The starting design is a nanobody (VHH) of 120 residues, modelled with all three CDR loops against the bacterial addiction module toxin RelE. The binding effects described here come from computed structures, and neither the structures nor the outcomes have been measured. Residues are numbered sequentially along each chain, not by an antibody scheme.

Target sequence: MKLEFIYYSTRVERVILGLPKDLLTDFFAVQKMMIENGPNLGLPYTRAMGDGLFEIRLEAKDNIARVFYCTFKKSNIVILHSFIKKTRTTPDRELQLAKKRLKEVKQNG

Starting design: QVKLQQSGGGLVQPGGSLRLSCAASESIGSEDVMGWYRQAPGNQRELVATIFYNGKTNYADSVKGRFTISRDNAKNTVYLQMNNLEPGDTAVYYCNLVRLDPDWRRQHYWGQGTQVTVSS

Co-folded model of the target and the binder:
């Protein structure tokens, strides 16, 4: 079964597609790897965050971003939230938004 | 700092085969990803194949079914078996290692490059 990427909302999709070009290029590269190898590549590209939440770790010369996702059924990756990383740690508000959306995806199935 | 030493390559006729090797100067860890890139004159360097520590692989569409990446962990070596070579495969091939640096950023290390020429 081929993996399909689904966005939580059109706003989430627009944020991803509006990333700086080098980060967007990295997103598509990691996406291709996930399609070929499954949703859980592991470091350095992805990381499990617990409770069914995962992150894609985007890297470019001058920018870092994180893209939170979950799996839905066996073949779907749902992109929940993304942000450009400005600090060494993930701001709590970004994580909580992703967790809220994860809960909604699990409940609304 | 890890060093990557490549070997193999050369001139081959269309339809022929070559095997590239790349030895790392230190052990390859479970979070390291190795791979091969290639660059033809006038073109950007492009990904050819990657191999994860757990053995999962990823290939460029243009080489899928013809190229096979593999590794020997005891020798810290990655290989690229290239079959059914075409003139479009002519390029300098670069071994690559991706590793997290202390700041949790992806760091790329590159081999010296190996010329592969497929003459028609």
């Amino acid at each position: 079964m081929k993996l399909e990427f689904i966005y939580y909302s059109t706003r989430v999709e627009r944020v991803i597609l509006g990333l700086p070009k080098d980060l967007l290029t990295d997103f598509f590269a990691v996406q291709k790897m996930m399609i070929e190898n499954g949703p859980n590549l592991g470091l350095p590209y992805t990381r499990a965050m617990g409770d069914g939440l995962f992150e894609i770790r985007l890297e470019a010369k001058d920018n870092i971003a994180r893209v939170f996702y979950c799996t839905f059924k066996k073949s779907n990756i749902v992109i929940l939230h993304s942000f450009i990383k400005k600090t060494r740690t993930t701001p709590d508000r970004e994580l909580q938004l992703a967790k809220k959306r994860l809960k909604e995806v699990k409940q609304n199935g | 700092q890890v060093k990557l030493q490549q070997s193999g390559g050369g001139l081959v006729q269309p339809g022929g085969s070559l095997r590239l090797s790349c030895a790392a100067s230190e052990s390859i860890g479970s979070e390291d990803v190795m791979g091969w890139y290639r660059q033809a004159p006038g073109n950007q360097r492009e990904l050819v194949a990657t191999i994860f520590y757990n053995g999962k692989t990823n290939y460029a569409d243009s080489v899928k079914g013809r190229f096979t990446i593999s590794r020997d962990n005891a020798k810290n070596t990655v290989y690229l078996q290239m079959n059914n070579l075409e003139p479009g495969d002519t390029a300098v091939y670069y071994c690559n290692l991706v590793r997290l640096d202390p700041d949790w950023r992806r760091q790329h290390y590159w081999g010296q490059g190996t010329q592969v020429t497929v003459s028609s």

CDR2 lies along the target helix bearing K32, M33, E36 and N37, and nearby framework residue K64 pairs with target E36. Side chains from all three CDRs meet a target loop containing L41, L43, P44 and Y45. CDR3 also reaches the target strand at R57 and E59 and forms salt bridges with target D26, E59 and R88.

The first variant combines F to W at position 52, R to G at 105 and R to H at 106. F52 rests on target L41 and Y45. R105 touches target I64, pairs with E59 and hydrogen-bonds to the A60 backbone, while R106 pairs with target D26 and lies against P44, Y45 and E59. The variant is far inferior by the score, and no reliable placement emerges. Losing two positive charges beside acidic target residues is a plausible cause, although the larger ring at 52 may contribute.

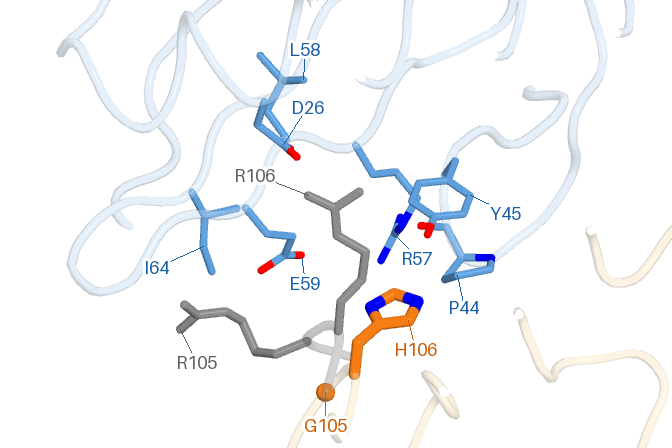
R to G at 105 and R to H at 106, laid onto the earlier pose near target D26, Y45 and E59, with old side chains gray, new ones orange and target residues blue. Dashes in these pictures mark polar contacts in a single prediction; some don't hold up in repeat predictions, and the text doesn't count them.

Next comes T to L at position 57 in CDR2, where the threonine's backbone hydrogen-bonds to target N37. This mutation is computed to be highly unfavorable, leaving the binding pose uncertain. Leucine has the same backbone groups, so the contact alone does not explain the result. The small, β-branched threonine may help hold this stretch in shape.

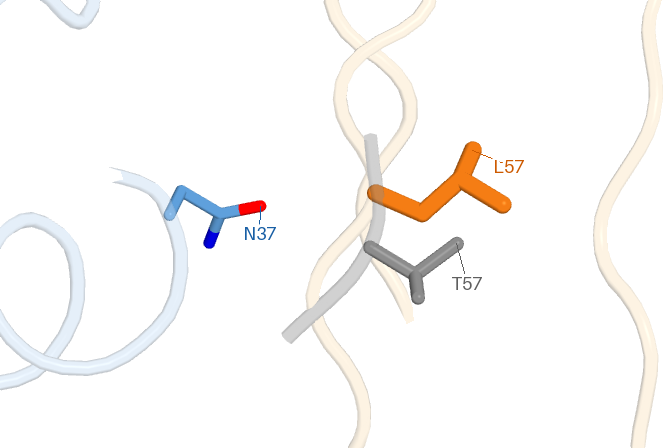
T to L at position 57, with target N37.

In CDR1, E31 leans against target L43. With E to D at position 31, the modelled interface improves, and this variant becomes the current lead. D31 still meets L43, and binder F52 gains contact with target M33. The charge is unchanged, so the benefit may come from a shorter, less flexible side chain that lets the loops settle.

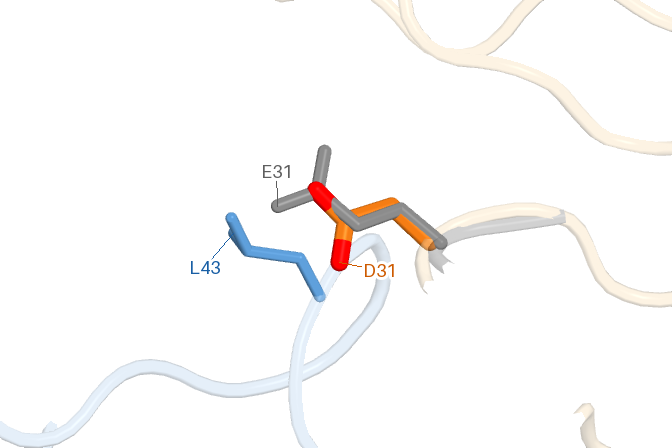
E to D at position 31, with target L43.

W to G at position 104 removes a large CDR3 side chain from a residue whose backbone hydrogen-bonds to target R57. The variant is about level by the score and is not carried forward. Glycine keeps that bond, and binder N58 gains hydrogen bonds to target E36 and N37. The indole ring appears dispensable, as fits a contact made through the main chain.

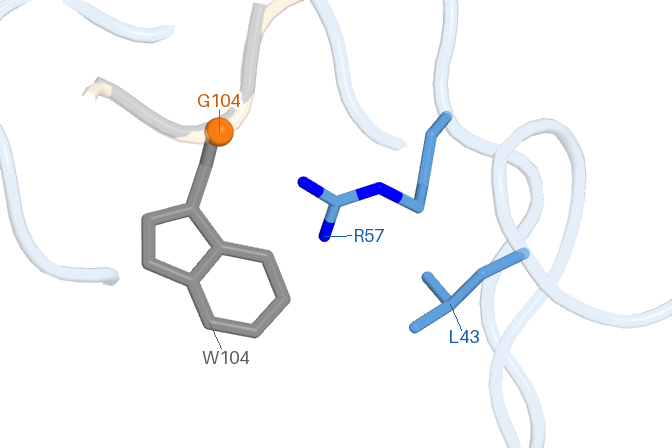
W to G at position 104, with target L43 and R57.

Another variant makes I to L at position 28, F to L at 52 and N to S at 58. I28 has no lasting contact with the target, F52 touches target M33, L41 and Y45, and N58 lies against M33. The result is expected to be a stronger binder and becomes the current lead. L28 stays out of the interface, L52 keeps the L41 contact, and S58 hydrogen-bonds to target E36. Binder D61 also no longer sits close to the like charge of E36. A new polar bond and less repulsion could account for the gain, but no single mutation can be credited.

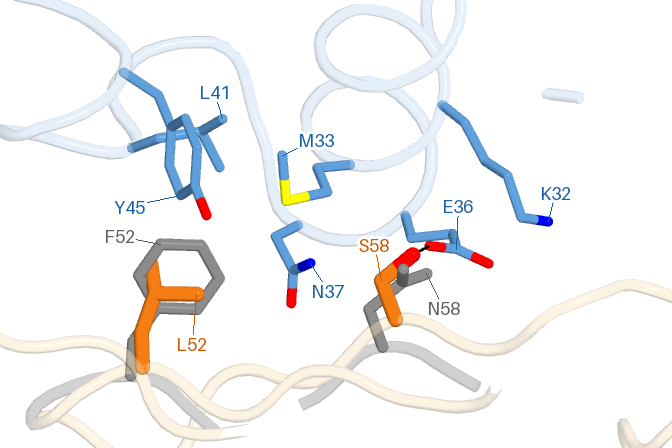
F to L at 52 and N to S at 58, with target M33, E36, L41 and Y45.

N to S at position 54 and P to S at 102 are then combined with W to G at 104. Neither N54 nor P102 steadily touches the target, and W104 has its backbone bond to target R57. The combination is superior by the score, and all three mutations enter the current lead. The serines make no steady contacts, G104 retains its bond, and binder K56 shifts its hydrogen bond from the backbone of target N37 to that of N40. Since G104 alone made little difference in an earlier lead, the serines or the combination may help by adjusting loop shape.

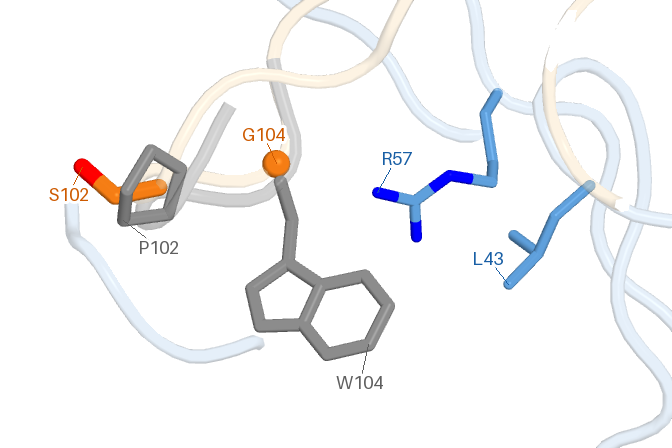
P to S at 102 and W to G at 104, with target L43 and R57.

S to Y at position 58 replaces the small side chain that hydrogen-bonds to target E36. The modelled interface deteriorates. Y58 spreads over target K32, M33 and E36 but lacks the serine's bond. Binder K56 regains its bond to the target N37 backbone, yet two others disappear: from the binder Y59 backbone to target K32, and from binder R106 to the target R57 backbone. The ring probably holds CDR2 too far from the helix, so that more surface contact costs better-placed polar bonds.

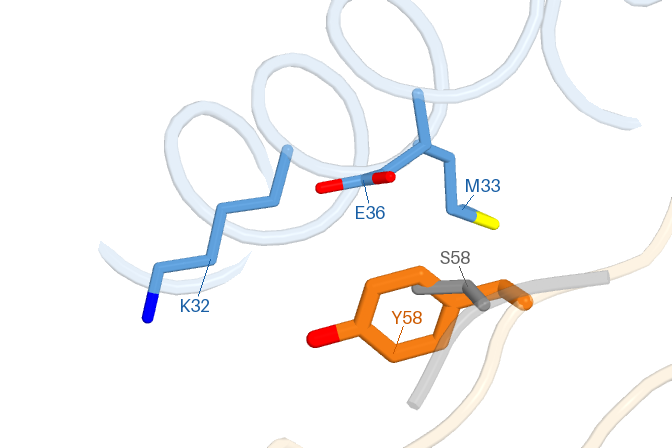
S to Y at position 58, with target K32, M33 and E36.

The following variant carries V to L at position 33, T to N at 57 and L to F at 100. V33 contacts target P44 and Y45, the T57 backbone bonds to target N37, and L100 sits against target P44. Predicted binding is much weaker, and the model cannot settle on a pose. Two enlarged side chains near P44 could crowd that loop, though the change at 57 could also be responsible.

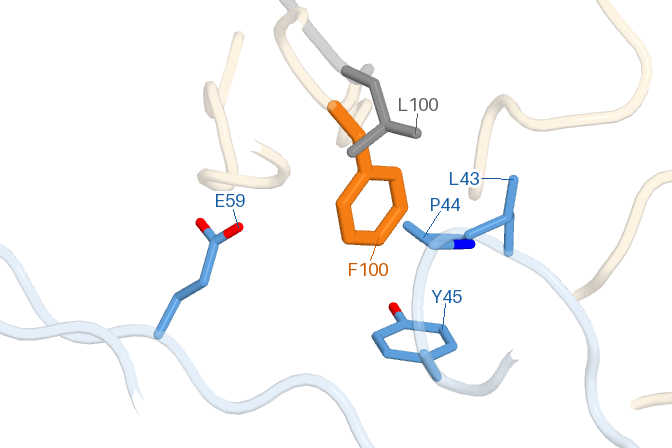
L to F at position 100, laid onto the earlier pose beside target L43, P44 and Y45.

V to L at position 33 is also tested alone, adding one carbon to the side chain facing target P44 and Y45. It is computed to be strongly unfavorable. L33 touches the same two residues, and binder S58 gains contact with target M33, so lost contacts are not the explanation. The site probably suits the compact shape of valine, and this mutation could by itself account for much of the preceding loss.

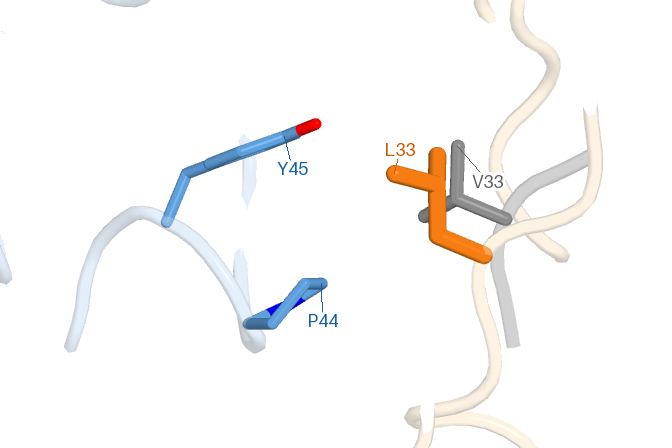
V to L at position 33, with target P44 and Y45.

S to M at position 58, Y to D at 59 and D to T at 103 alter three polar contacts. S58 bonds to target E36, the Y59 backbone bonds to target K32, and D103 forms a salt bridge with target R88. This variant is inferior by the score. M58 lies against target K32 and M33, D59 only grazes K32 and E36, and T103 has no steady partner. Binder R106 loses its bond to the target R57 backbone as well. Nonpolar contact seems a poor exchange for these interactions, although their separate costs are unknown.

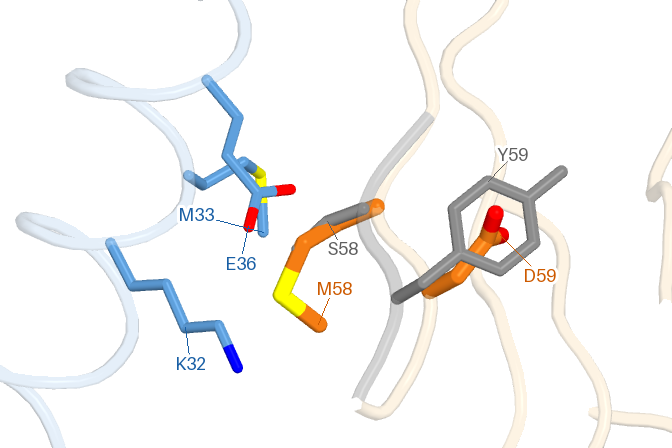
S to M at 58 and Y to D at 59, with target K32, M33 and E36.

In the current lead, R105 stretches across target E59 and I64. R to S at position 105 gives what is expected to be a weaker binder. Serine scarcely reaches either residue, and the bond from binder R106 to the target R57 backbone is lost. The long arginine probably both covers this surface and steadies its neighbor, with a charge that complements E59.

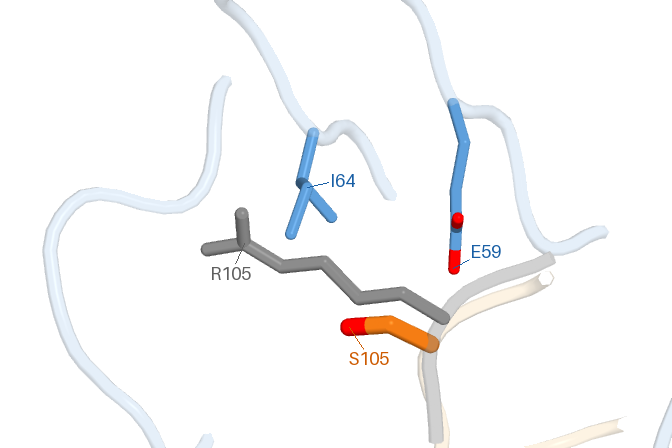
R to S at position 105, with target E59 and I64.

L to A at position 100 shortens the side chain resting on target P44. The modelled interface deteriorates sharply. A100 still touches P44, but binder D31 loses target L43 and binder V33 loses P44. Binder K56 moves its bond from the target N40 backbone back to N37, and the binder D103 backbone gains a bond to target R57. These scattered shifts suggest that leucine helps seat the whole nanobody on the target loop.

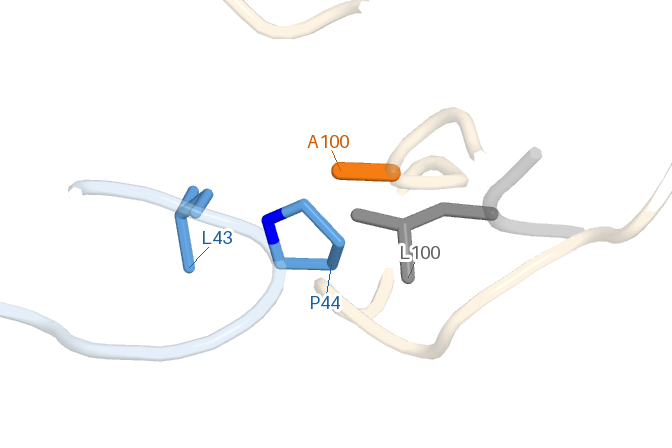
L to A at position 100, with target L43 and P44.

A further variant brings together K to S at position 56, L to V at 100 and G to E at 104. K56 touches target N37 and bonds to the N40 backbone, L100 meets target P44, and the G104 backbone bonds to target R57. The set is computed to be very unfavorable. S56 keeps only the N37 contact, and V100 still touches P44. E104 retains the backbone bond, lies along target R57 and forms salt bridges with R47 and R57. Those attractive pairings do not rescue the variant, perhaps because valine, like alanine, underfills position 100, or because the N40 bond is gone.

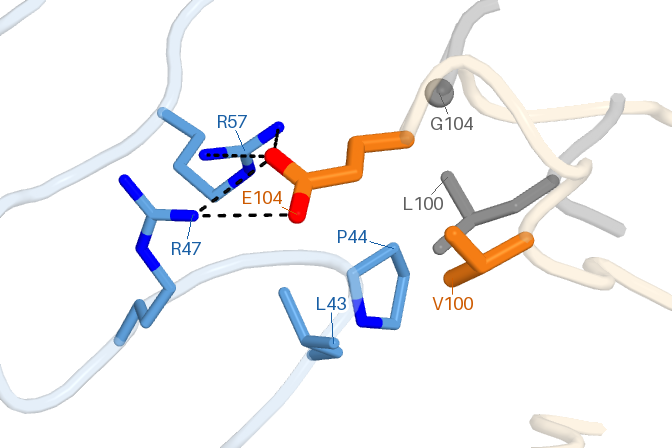
L to V at 100 and G to E at 104, with target P44, R47 and R57.

V98 in CDR3 only brushes target P44 and Y45. After V to F at position 98, the design is expected to be a far weaker binder, with no dependable pose. Light contact need not mean spare room: the ring may collide with the target loop or displace neighboring binder side chains.

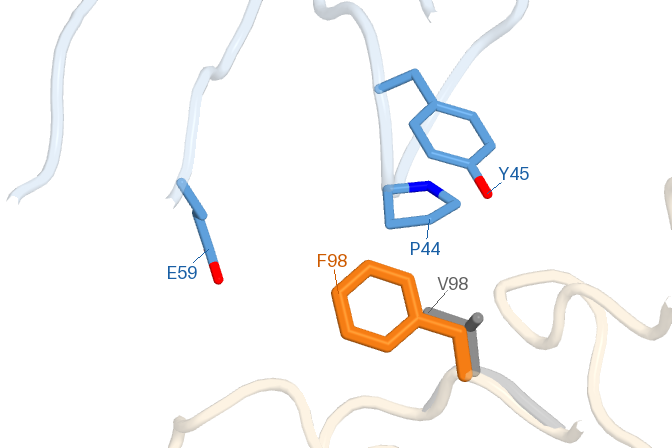
V to F at position 98, laid onto the earlier pose near target P44, Y45 and E59.

V to P at position 33 is combined with S to I at 58 and Y to F at 59. The original residues supply contact with target P44 and Y45, a hydrogen bond to E36 and a backbone bond to K32, respectively. By the score, the variant is greatly inferior. P33 keeps only P44, I58 rests on target M33, and F59 just skims target E36. Binder D61 again approaches E36, and binder R105 loses contact with target E59. Weakened contact at both the loop and the helix is the likely cause, with no one mutation singled out.

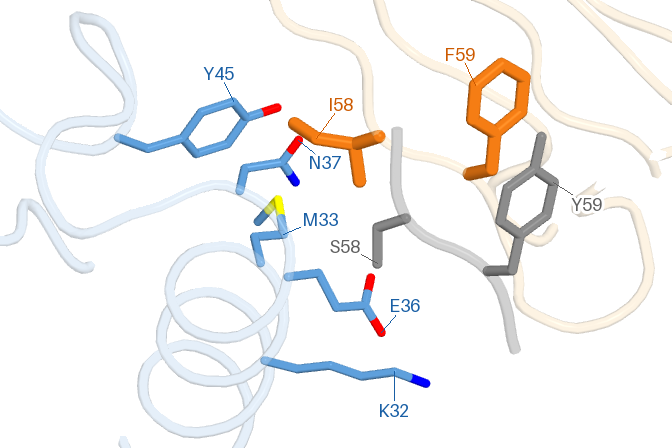
S to I at 58 and Y to F at 59, with target K32, M33, E36 and N37.

The next mutations are L to P at position 52, V to K at 98 and L to M at 100. L52 lightly touches target L41 and Y45, V98 is at the edge of P44 and Y45, and L100 lies against P44. The modelled interface deteriorates severely, and the nanobody's position becomes uncertain. Proline could distort CDR2, lysine brings charge to a largely nonpolar patch, and methionine changes the fit at P44. Any of these might contribute.

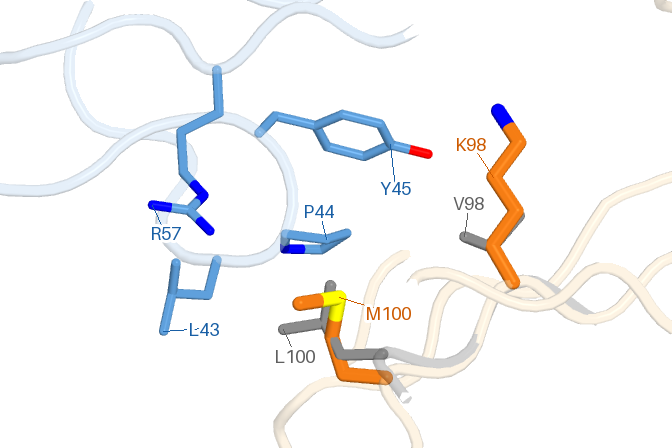
V to K at 98 and L to M at 100, laid onto the earlier pose near target L43, P44 and Y45.

L to R at position 100 exchanges the hydrocarbon side chain against target P44 for a long, charged one. The outcome is computed to be highly unfavorable, and no credible pose is found. Arginine is probably costly to bury here and may be repelled by target R57. Together with the alanine variant, this suggests that the site needs both the size and the nonpolar character of leucine.

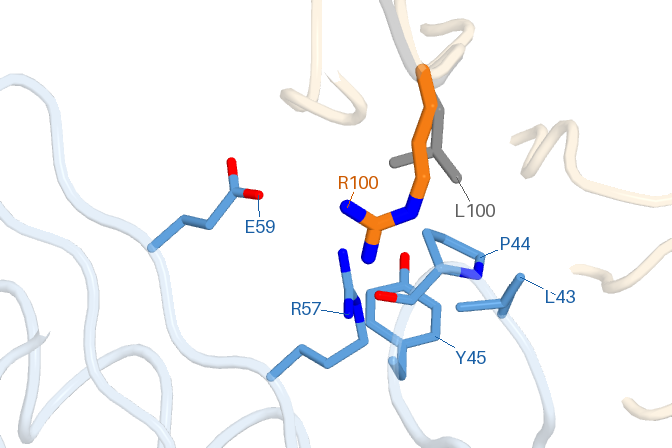
R in place of L at position 100, laid onto the earlier pose near target L43, P44 and R57.

K to Y at position 56 changes the CDR2 residue that touches target N37 and bonds to the N40 backbone. The variant is superior by the score and becomes the current lead. Y56 gives up that bond but lies against both N37 and L41, while binder S58 gains a hydrogen bond to target K32. An aromatic ring probably covers the nonpolar L41 better than a flexible lysine does.

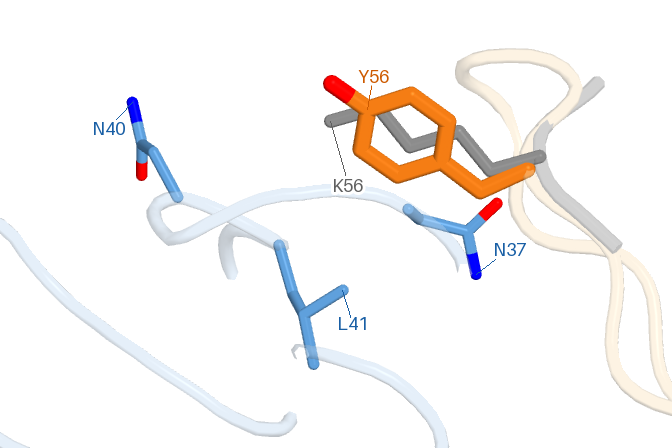
K to Y at position 56, with target N37, N40 and L41.

This variant is the best design overall. It is expected to be a much stronger binder than the starting design, and its interface is predicted with confidence. It carries I to L at 28, E to D at 31, F to L at 52, N to S at 54, K to Y at 56, N to S at 58, P to S at 102 and W to G at 104.

Final design: QVKLQQSGGGLVQPGGSLRLSCAASESLGSDDVMGWYRQAPGNQRELVATILYSGYTSYADSVKGRFTISRDNAKNTVYLQMNNLEPGDTAVYYCNLVRLDSDGRRQHYWGQGTQVTVSS

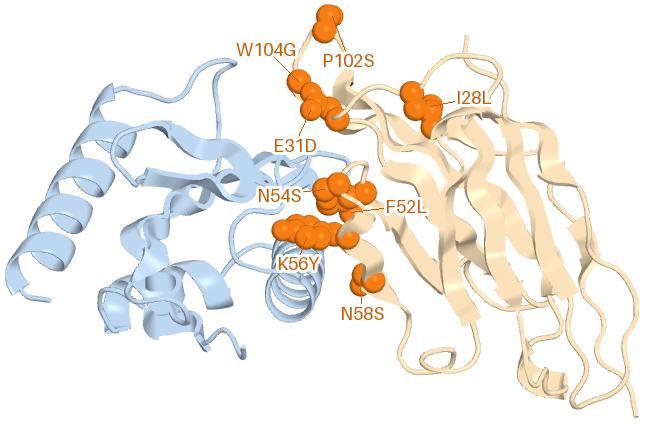
The whole final complex, with the target pale blue, the binder pale orange and side chains that differ from the start as orange spheres.

The predictions favor a binder that fits closely against the target's L41 to Y45 loop, with valine at binder positions 33 and 98 and leucine at 100. Aspartate at 31 and tyrosine at 56 suit the edges of this patch, and leucine at 52 is compatible with it. Along the target helix, they favor threonine at 57 and a small hydrogen-bonding residue at 58, with the backbones of 57 and 59 bonded to target N37 and K32.

In CDR3, they favor a long, basic side chain at 105 over target E59 and I64. The best model also pairs binder R106 with target D26 and E59, and binder D103 with target R88, although neither binder residue is tested alone. Position 104 needs only its backbone to reach target R57. The changes to avoid, by these predictions, are extra bulk at 33, 58 or 98, leucine at 57, a short residue at 105, and a smaller or charged side chain at 100.